The target is a nitroreductase domain-containing protein from Actinomycetes.

Target sequence: MTPTPPPAQEALPGAAVDAVSHCMRTLRSVRRFLPADVDQATIDFVLEHTVQAGSAKNRQPWRFVVVRDRGTMATLGGWYRRGWQVMATRIRTSPDAGAAAAEHMRQMRQGLALTEHLASAPVAVVACFVPIPRNPANFFGGASIYPAIQNLLLAARAVGLGATLTTIQSLDMLEDSDHASLTAELRAILGIPADVVPAAVIPLGWPATPFGETRRQPVHAVAYAERWGNPWAGETNLALAGDCRA

Starting minibinder: GKTLRIELDVNDDGDEREVIIVASDEDEDDFAKYMLLIFLALGDQVKADDSDEEIVKKAKANPEVMAELRKDVARFEGLDPDTVTGIKIELTVD

This is the structural model for those sequences.
């Protein structure tokens, strides 16, 4: 005797599912922006969806500084360029000879592009969180702020905006760092309190480059069944991508 | 395809020799390793959308960049930079 399953919850219509899938699959970092401004209503839409993220105990520890002032954007551009130069110097003096050199070259070019174009973005969002003092690793802050940032990126993509996310200030956390703090500089630029963590800087604008599908490792390379290392048996990752829900 | 050739002149207490590095873009990481050093040695002189050809051309035109590159390549190759007295680079595109 098989019990009747409960009534199914409403799934989104197929077209809406396809739209969500397309948004996720085409979410590429954008580092070059058209000169057109982004109006307040569009920024508000992005932020309203950003804050729909889950957070530990619904604490919603995120705070966002929205920068539109051209002088402040130029100052943020200089801040990012200093960070890029710090990273470039570290690589030059302790180069990575590993199999990822082509990826490192692409990343350094992408960072250089951002040094050239960040100040010309019409808006940047600086995503911050208020840490929980008893958690010295700030794990729960990161577990809350980055889901909110992902919502921000998806909402921006959905309305045709491009964005990129930089955490260049994380260079402050490297062992043997000897550069002036990037985090302290960012706080000074924006008046961020010492007990608030600026987790990312996110320039936004209308893309100067087209969106396109991203390249990712196949699911079977990063997922395990039941226990670490036990293969997740997927035949085709495209069947999981939602062009046919079968 | 693209091939980057780097020649180092080594003089270790009177013992002269050459070290020749040939990196083809068929081995993407091997090629990228040396292109990255050139790119970073250029610093403020490189633009994000410069081609590999432009990067190499800019470096060759600047003796100060080539002097820094000489030291960086020496370190990558496990050589004492003080024994490396010269560097030549050439990018071939076919």
């Amino acid at each position: 005797m098989t019990p009747t399953p409960p009534p199914a919850q409403e799934a989104l219509p197929g077209a809406a599912v396809d739209a969500v899938s397309h948004c996720m699959r085409t979410l590429r970092s954008v580092r070059r922006f058209l000169p057109a401004d982004v109006d307040q209503a569009t920024i508000d839409f992005v932020l309203e969806h950003t804050v729909q993220a889950g957070s530990a105990k619904n604490r919603q520890p995120w705070r966002f500084v929205v920068v539109r002032d051209r002088g402040t954007m130029a100052t943020l551009g200089g801040w990012y360029r200093r960070g890029w130069q710090v990273m470039a110097t570290r690589i030059r003096t302790s180069p990575d000879a590993g199999a990822a050199a082509a990826e490192h070259m692409r990343q350094m070019r992408q960072g250089l592009a951002l040094t050239e174009h960040l100040a010309s973005a019409p808006v940047a969002v600086v995503a911050c969180f208020v840490p929980i003092p008893r958690n010295p690793a700030n794990f729960f802050g990161g577990a809350s702020i980055y889901p909110a940032i992902q919502n921000l990126l998806l909402a921006a993509r959905a309305v045709g905006l491009g964005a990129t996310l930089t955490t260049i200030q994380s260079l402050d956390m490297l062992e043997d760092s000897d550069h002036a703090s990037l985090t302290a500089e960012l706080r000074a630029i924006l008046g961020i309190p010492a007990d608030v963590v600026p987790a990312a800087v996110i320039p936004l604008g209308w893309p100067a480059t087209p969106f396109g599908e991203t390249r990712r490792q196949p699911v079977h390379a990063v997922a395990y069944a039941e226990r670490w290392g036990n293969p997740w048996a997927g035949e085709t990752n495209l069947a999981l991508a939602g062009d046919c829900r079968a | 395809g693209k091939t980057l050739r780097i020649e180092l002149d080594v003089n270790d207490d009177g013992d002269e020799r050459e070290v020749i590095i040939v990196a083809s873009d068929e081995d993407e990481d091997d090629f990228a390793k040396y292109m990255l050093l050139i790119f970073l040695a250029l610093g403020d002189q490189v633009k994000a959308d410069d081609s590999d050809e432009e990067i190499v051309k800019k470096a060759k035109a600047n003796p100060e960049v080539m002097a820094e590159l000489r030291k960086d390549v020496a370190r990558f190759e496990g050589l004492d930079p003080d024994t490396v007295t010269g560097i030549k680079i050439e990018l071939t595109v076919d």

Nothing here has been tested at the bench: the structures and all effects on binding are model predictions.

We begin with A48M. The binder's A48 sits in a loop against target L112 and A113, its backbone hydrogen-bonded to R109 and E116. Swapping in methionine is predicted to leave a weaker binder. It reaches target R32 but gives up L112 and the bond to R109, and the binder's D29 loses its hold on the target backbone. The longer side chain probably unseats the loop, and the starting design remains the current lead.

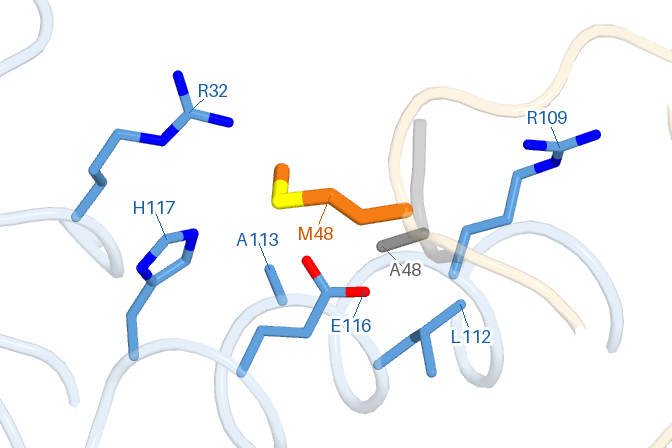
A48M near target R32, R109, L112 and E116, with the old side chain gray, the new one orange and the target's residues blue. Dashes in these pictures mark polar contacts in a single prediction; the discussion ignores those that don't recur across predictions.

A48S replaces the same alanine beside target L112 and A113. This mutation favors binding in the prediction and is carried forward. Serine keeps the alanine's contacts and adds a hydrogen bond to E116, so it seems small enough to preserve the fit while offering the carboxylate a hydroxyl.

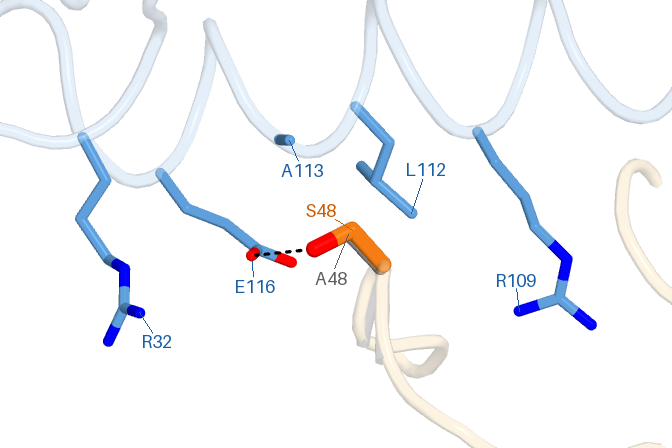
A48S with target R109, L112, A113 and E116.

Next comes E28Q+L36F+L40Q+E68R. The binder's E28 and E68 form salt bridges with target R106 and R92, respectively. Its L36 rests on target M105 and M108, and its L40 on W84, A88, I91, R92 and M108. The calculation suggests far poorer binding, with no reliable placement of the binder from which to read contacts. Removing salt bridges, putting arginine opposite arginine and disturbing well-packed leucines could each contribute.

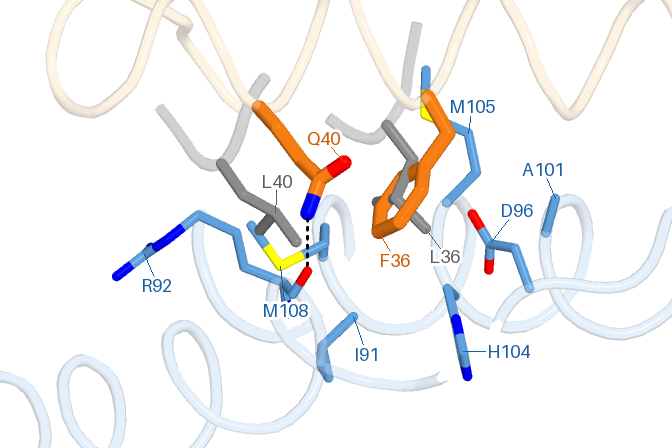
L36F and L40Q among target I91, R92, H104, M105 and M108.

The following round is E18K+D29Q+E68M+F76V. On the binder, E18 has no stable partner, D29 touches target A100 and hydrogen-bonds to the backbone of A101 and A102, E68 pairs with R92, and F76 lies against P95. With these put in, predicted affinity rises, and all four join the current lead. Q29 keeps the backbone bonds, M68 lies along R92, and K18 and V76 make no lasting contact. The binder's R75 now bonds to the backbone of R92, while L36 trades M108 for A101 and H104. The helices may settle better, but no single mutation can take the credit.

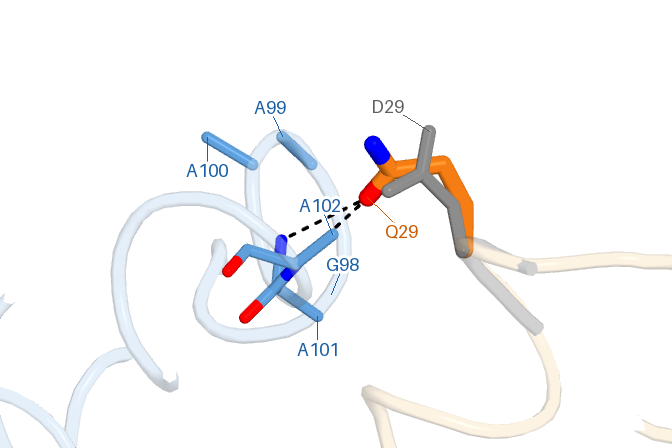
D29Q beside the target stretch from G98 to A102.

In K18I+Q29D+F39M+I55Q, the binder's K18 is off the interface, Q29 holds the backbone of target A101 and A102, and I55 grazes M105 and R109. Its F39 spans target W84, M105, M108, R109 and L112. Swapping in this set should leave a much weaker binder, according to the model. D29 retains the backbone bonds and positions 18 and 55 show no change in contacts, but M39 reaches only M105 and M108. I suspect a flexible chain cannot cover this patch as a broad ring does, though the other mutations may share the blame.

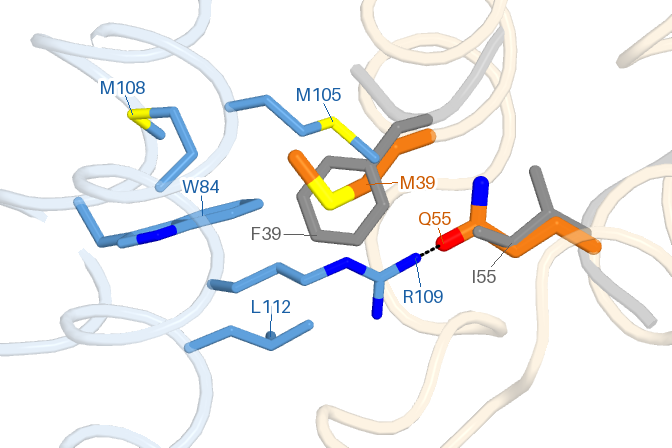
F39M and I55Q with target W84, M105, M108, R109 and L112.

Q45G removes a binder loop side chain that has no consistent target contact. Its predicted influence on binding is about neutral, and it is not kept. Glycine makes no contact either, and a new salt bridge from the neighboring D44 to target R81 brings no evident benefit.

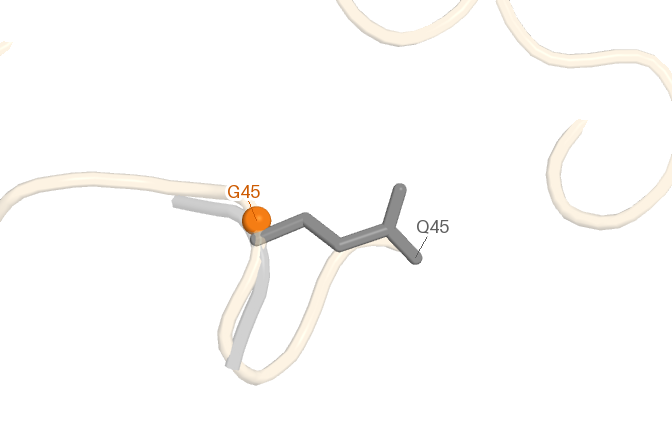
Q45G, with no target residue close enough to draw.

D15K reverses a charge on the binder's second strand, where the aspartate does not engage the target. The modelling suggests essentially unchanged binding, so the current lead stands. Lysine finds no partner either, presumably because the position is too remote.

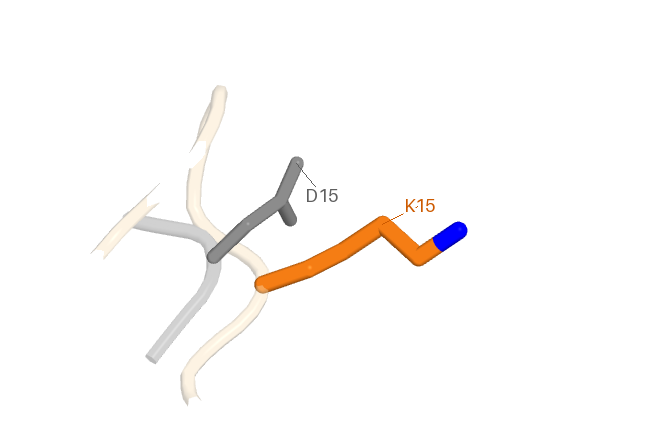
D15K, with no target residue within drawing range.

Then we have A32K+M35Q+D44E+K47F. The binder's A32 nestles against target A101 and A102, M35 brushes M105, D44 has no regular partner, and K47 skims R109, L112 and E116. When you put these in, computed affinity falls sharply. E44 reaches target R81 and Q85, and Q35 and F47 stay marginal. K32 hardly meets A101 and A102, while the binder's E28 loses A102 and Q29 loses its backbone bonds. Lysine plausibly wedges open a close approach that alanine allows, although it is not tested alone.

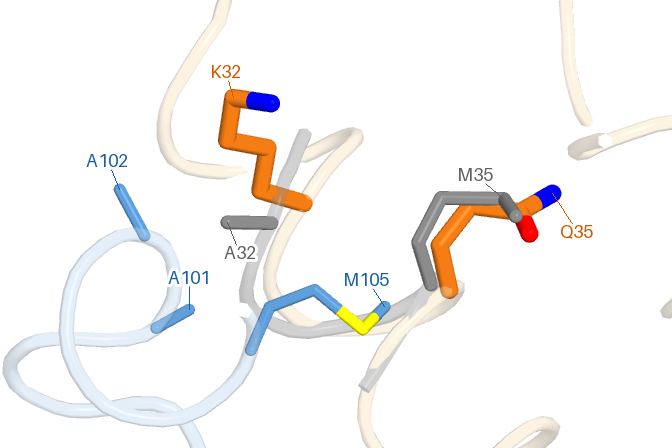
A32K and M35Q opposite target A101, A102 and M105.

D30E lengthens an acidic residue in the binder's first helix that has no steady partner on the target. The swap is expected to leave about as good a binder, and it is not adopted. Glutamate also stays clear of the target, and a hydrogen bond appearing between binder D44 and target Q85 seems to count for little.

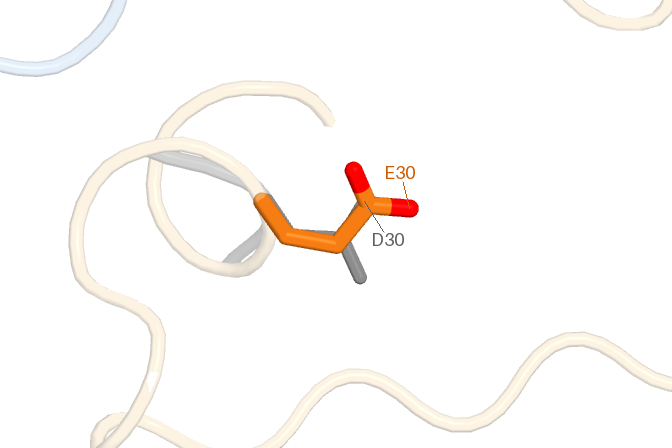
D30E, with no target residue near enough to show.

In M35I+L36I+M68G+R75T, the binder's M35 lightly touches target M105, L36 contacts A101, H104 and M105, M68 lies along R92, and R75 bonds to that arginine's backbone. Together these mutations disfavor binding in the model. I35 gains a firmer contact with M105, but I36 loses A101, G68 scarcely reaches R92, and T75 lets go of it. The binder's K33 and D72 also lose packing against G98 and R92, respectively. A looser hold around R92 is a reasonable explanation, but the effects cannot be separated.

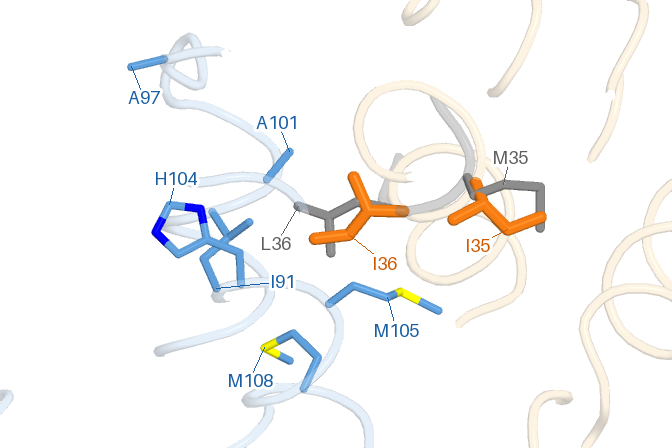
L36I and M35I near target A101, H104, M105 and M108.

D52F replaces an aspartate in the binder's second helix that forms a salt bridge with target R109. The prediction points to roughly unchanged binding, and the current lead keeps D52. The ring only grazes M105 and R109, so the salt bridge appears dispensable, perhaps because water competes for both charges.

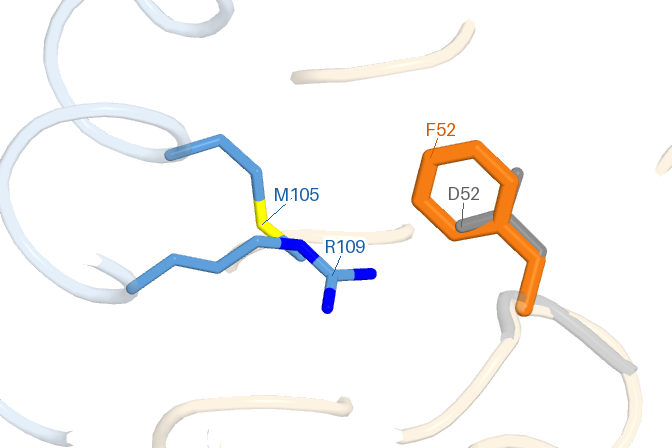
D52F beside target M105 and R109.

I38M alters a residue in the binder's first helix with no persistent target contact. With methionine in place, predicted affinity rises, and this becomes the current lead. M38 does not engage the target either, so contacts do not explain the gain. It might adjust the packing that supports its neighbor F39.

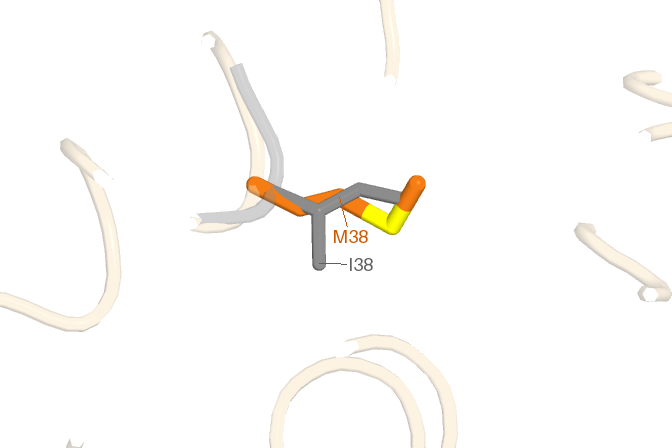
I38M, with no target residue close enough to appear.

Next door on the binder, L37T changes a leucine that just brushes target R92 and A97. Swapping in threonine is predicted to give a weaker binder, and leucine stays. Those light contacts disappear, but they seem a thin explanation. A β-branched residue may also be less comfortable in the helix that carries L36, F39 and L40.

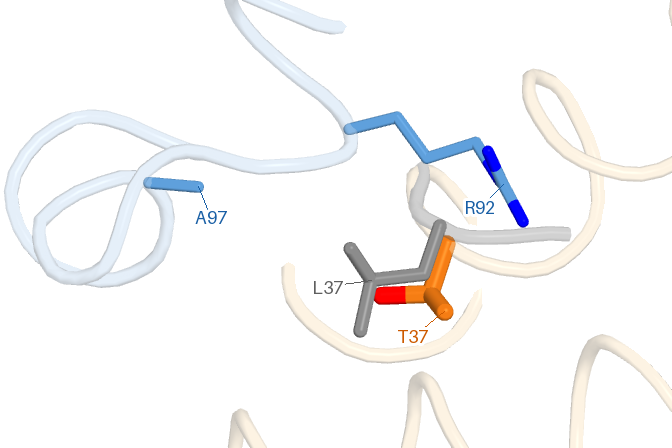
L37T with target R92 and A97.

K33E reverses the charge of a binder lysine lying against target G98. This disfavors binding in the calculation and is dropped. Glutamate still touches G98, so the contacts give no clear reason. Another negative charge may be unwelcome on an already acidic binder helix, near a target loop that contains D96.

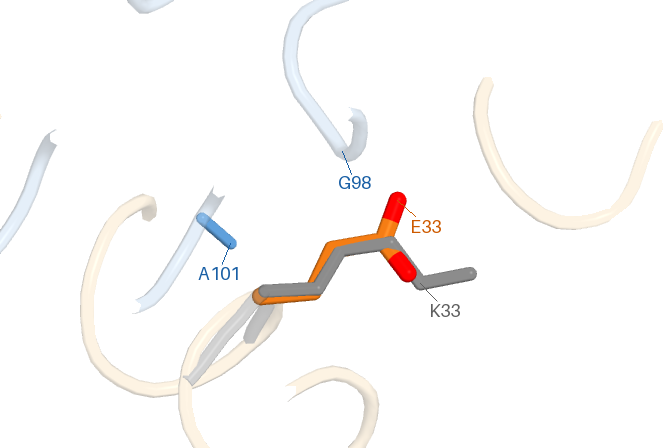
K33E next to target G98 and A101.

V46F enlarges a binder loop residue that makes glancing contact with target L112 and E116. The model suggests much poorer binding, so valine is retained. Phenylalanine touches the same residues just as lightly, and binder D44 picks up target R81, which leaves the large drop unexplained by contacts. The ring may strain the loop leading to S48.

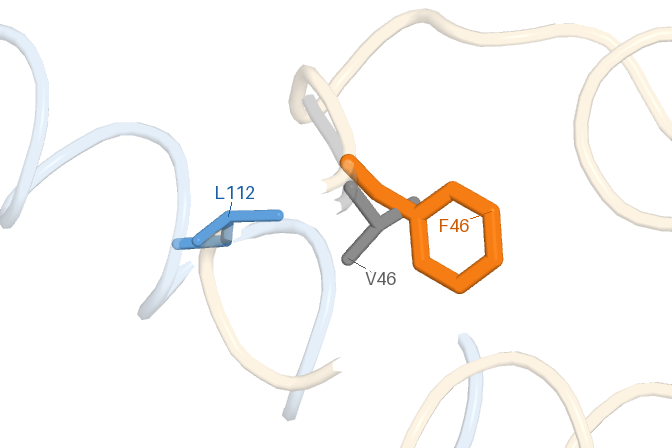
V46F beside target L112.

S48E returns to the binder serine that rests on target L112 and A113 and hydrogen-bonds to R109 and E116. When you put glutamate here, predicted affinity falls, and S48 stays. E48 gains a salt bridge to target R32 and a hydrogen bond to H117, but brings its charge close to E116. Like methionine, it also loses L112 and the backbone bond to R109, which suggests that length is a problem in itself.

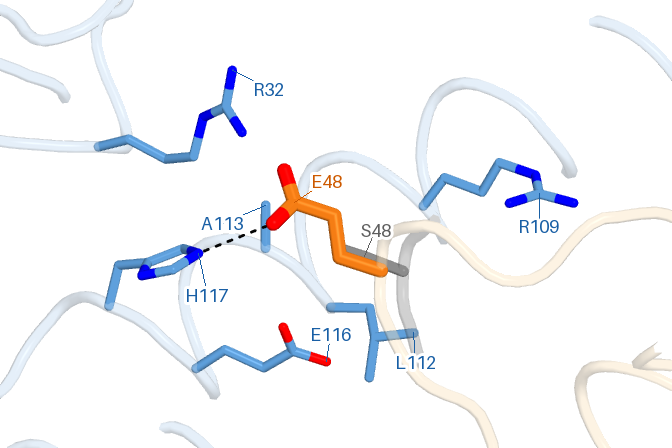
S48E among target R32, R109, L112, E116 and H117.

D49E extends a binder loop aspartate that only skims target R109. The swap is computed to leave an about equally good binder and is not taken up. E49 brushes target R32 and R109, while binder D52 loses its salt bridge to R109, again implying that this pair matters little.

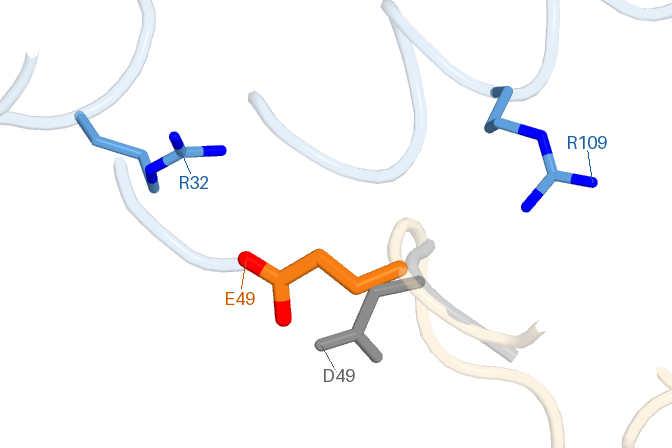
D49E near target R32 and R109.

The best design overall carries E18K+D29Q+I38M+A48S+E68M+F76V. It is predicted to bind far better than the starting design, with a confidently modelled interface.

Final sequence: GKTLRIELDVNDDGDERKVIIVASDEDEQDFAKYMLLMFLALGDQVKSDDSDEEIVKKAKANPEVMAMLRKDVARVEGLDPDTVTGIKIELTVD

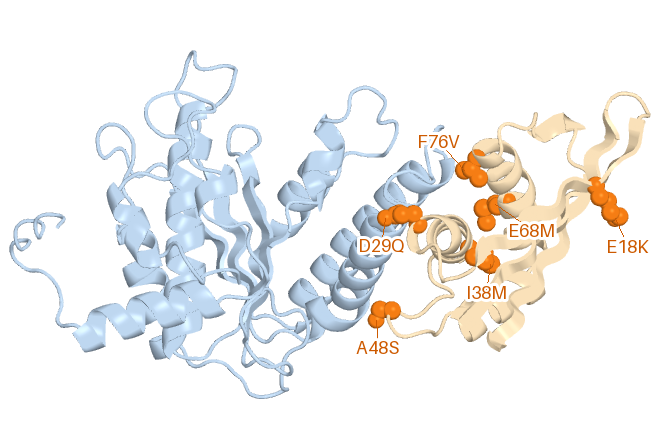
The final complex, with the target pale blue, the binder pale orange and the side chains that differ from the start as orange spheres.

For this target, the predictions favor a binder helix with a closely fitted hydrophobic face: leucine at 36 against target A101, H104 and M105, an aromatic ring at 39 across W84, M105, M108, R109 and L112, and leucine at 40 against A88, I91, R92 and M108. At the helix's start, they favor a small residue at 32 and a hydrogen-bonding side chain at 29 for the target backbone at A101 and A102. Binder E28 and D72 supply acidic partners for target R106 and R92. The support for these choices comes from contacts and combined mutations, so their individual weights are uncertain.

The clearest single preference is at binder position 48, where a small hydroxyl-bearing residue can bond to target E116 while the backbone stays bonded to R109. The predictions also favor methionine at 38, for no evident interface reason, and they tolerate the changes tried at 15, 30, 45, 49 and 52. They argue against long side chains at 48, a bulky ring at 46, threonine at 37, glutamate at 33 and, less certainly, trimming the side chains that surround target R92.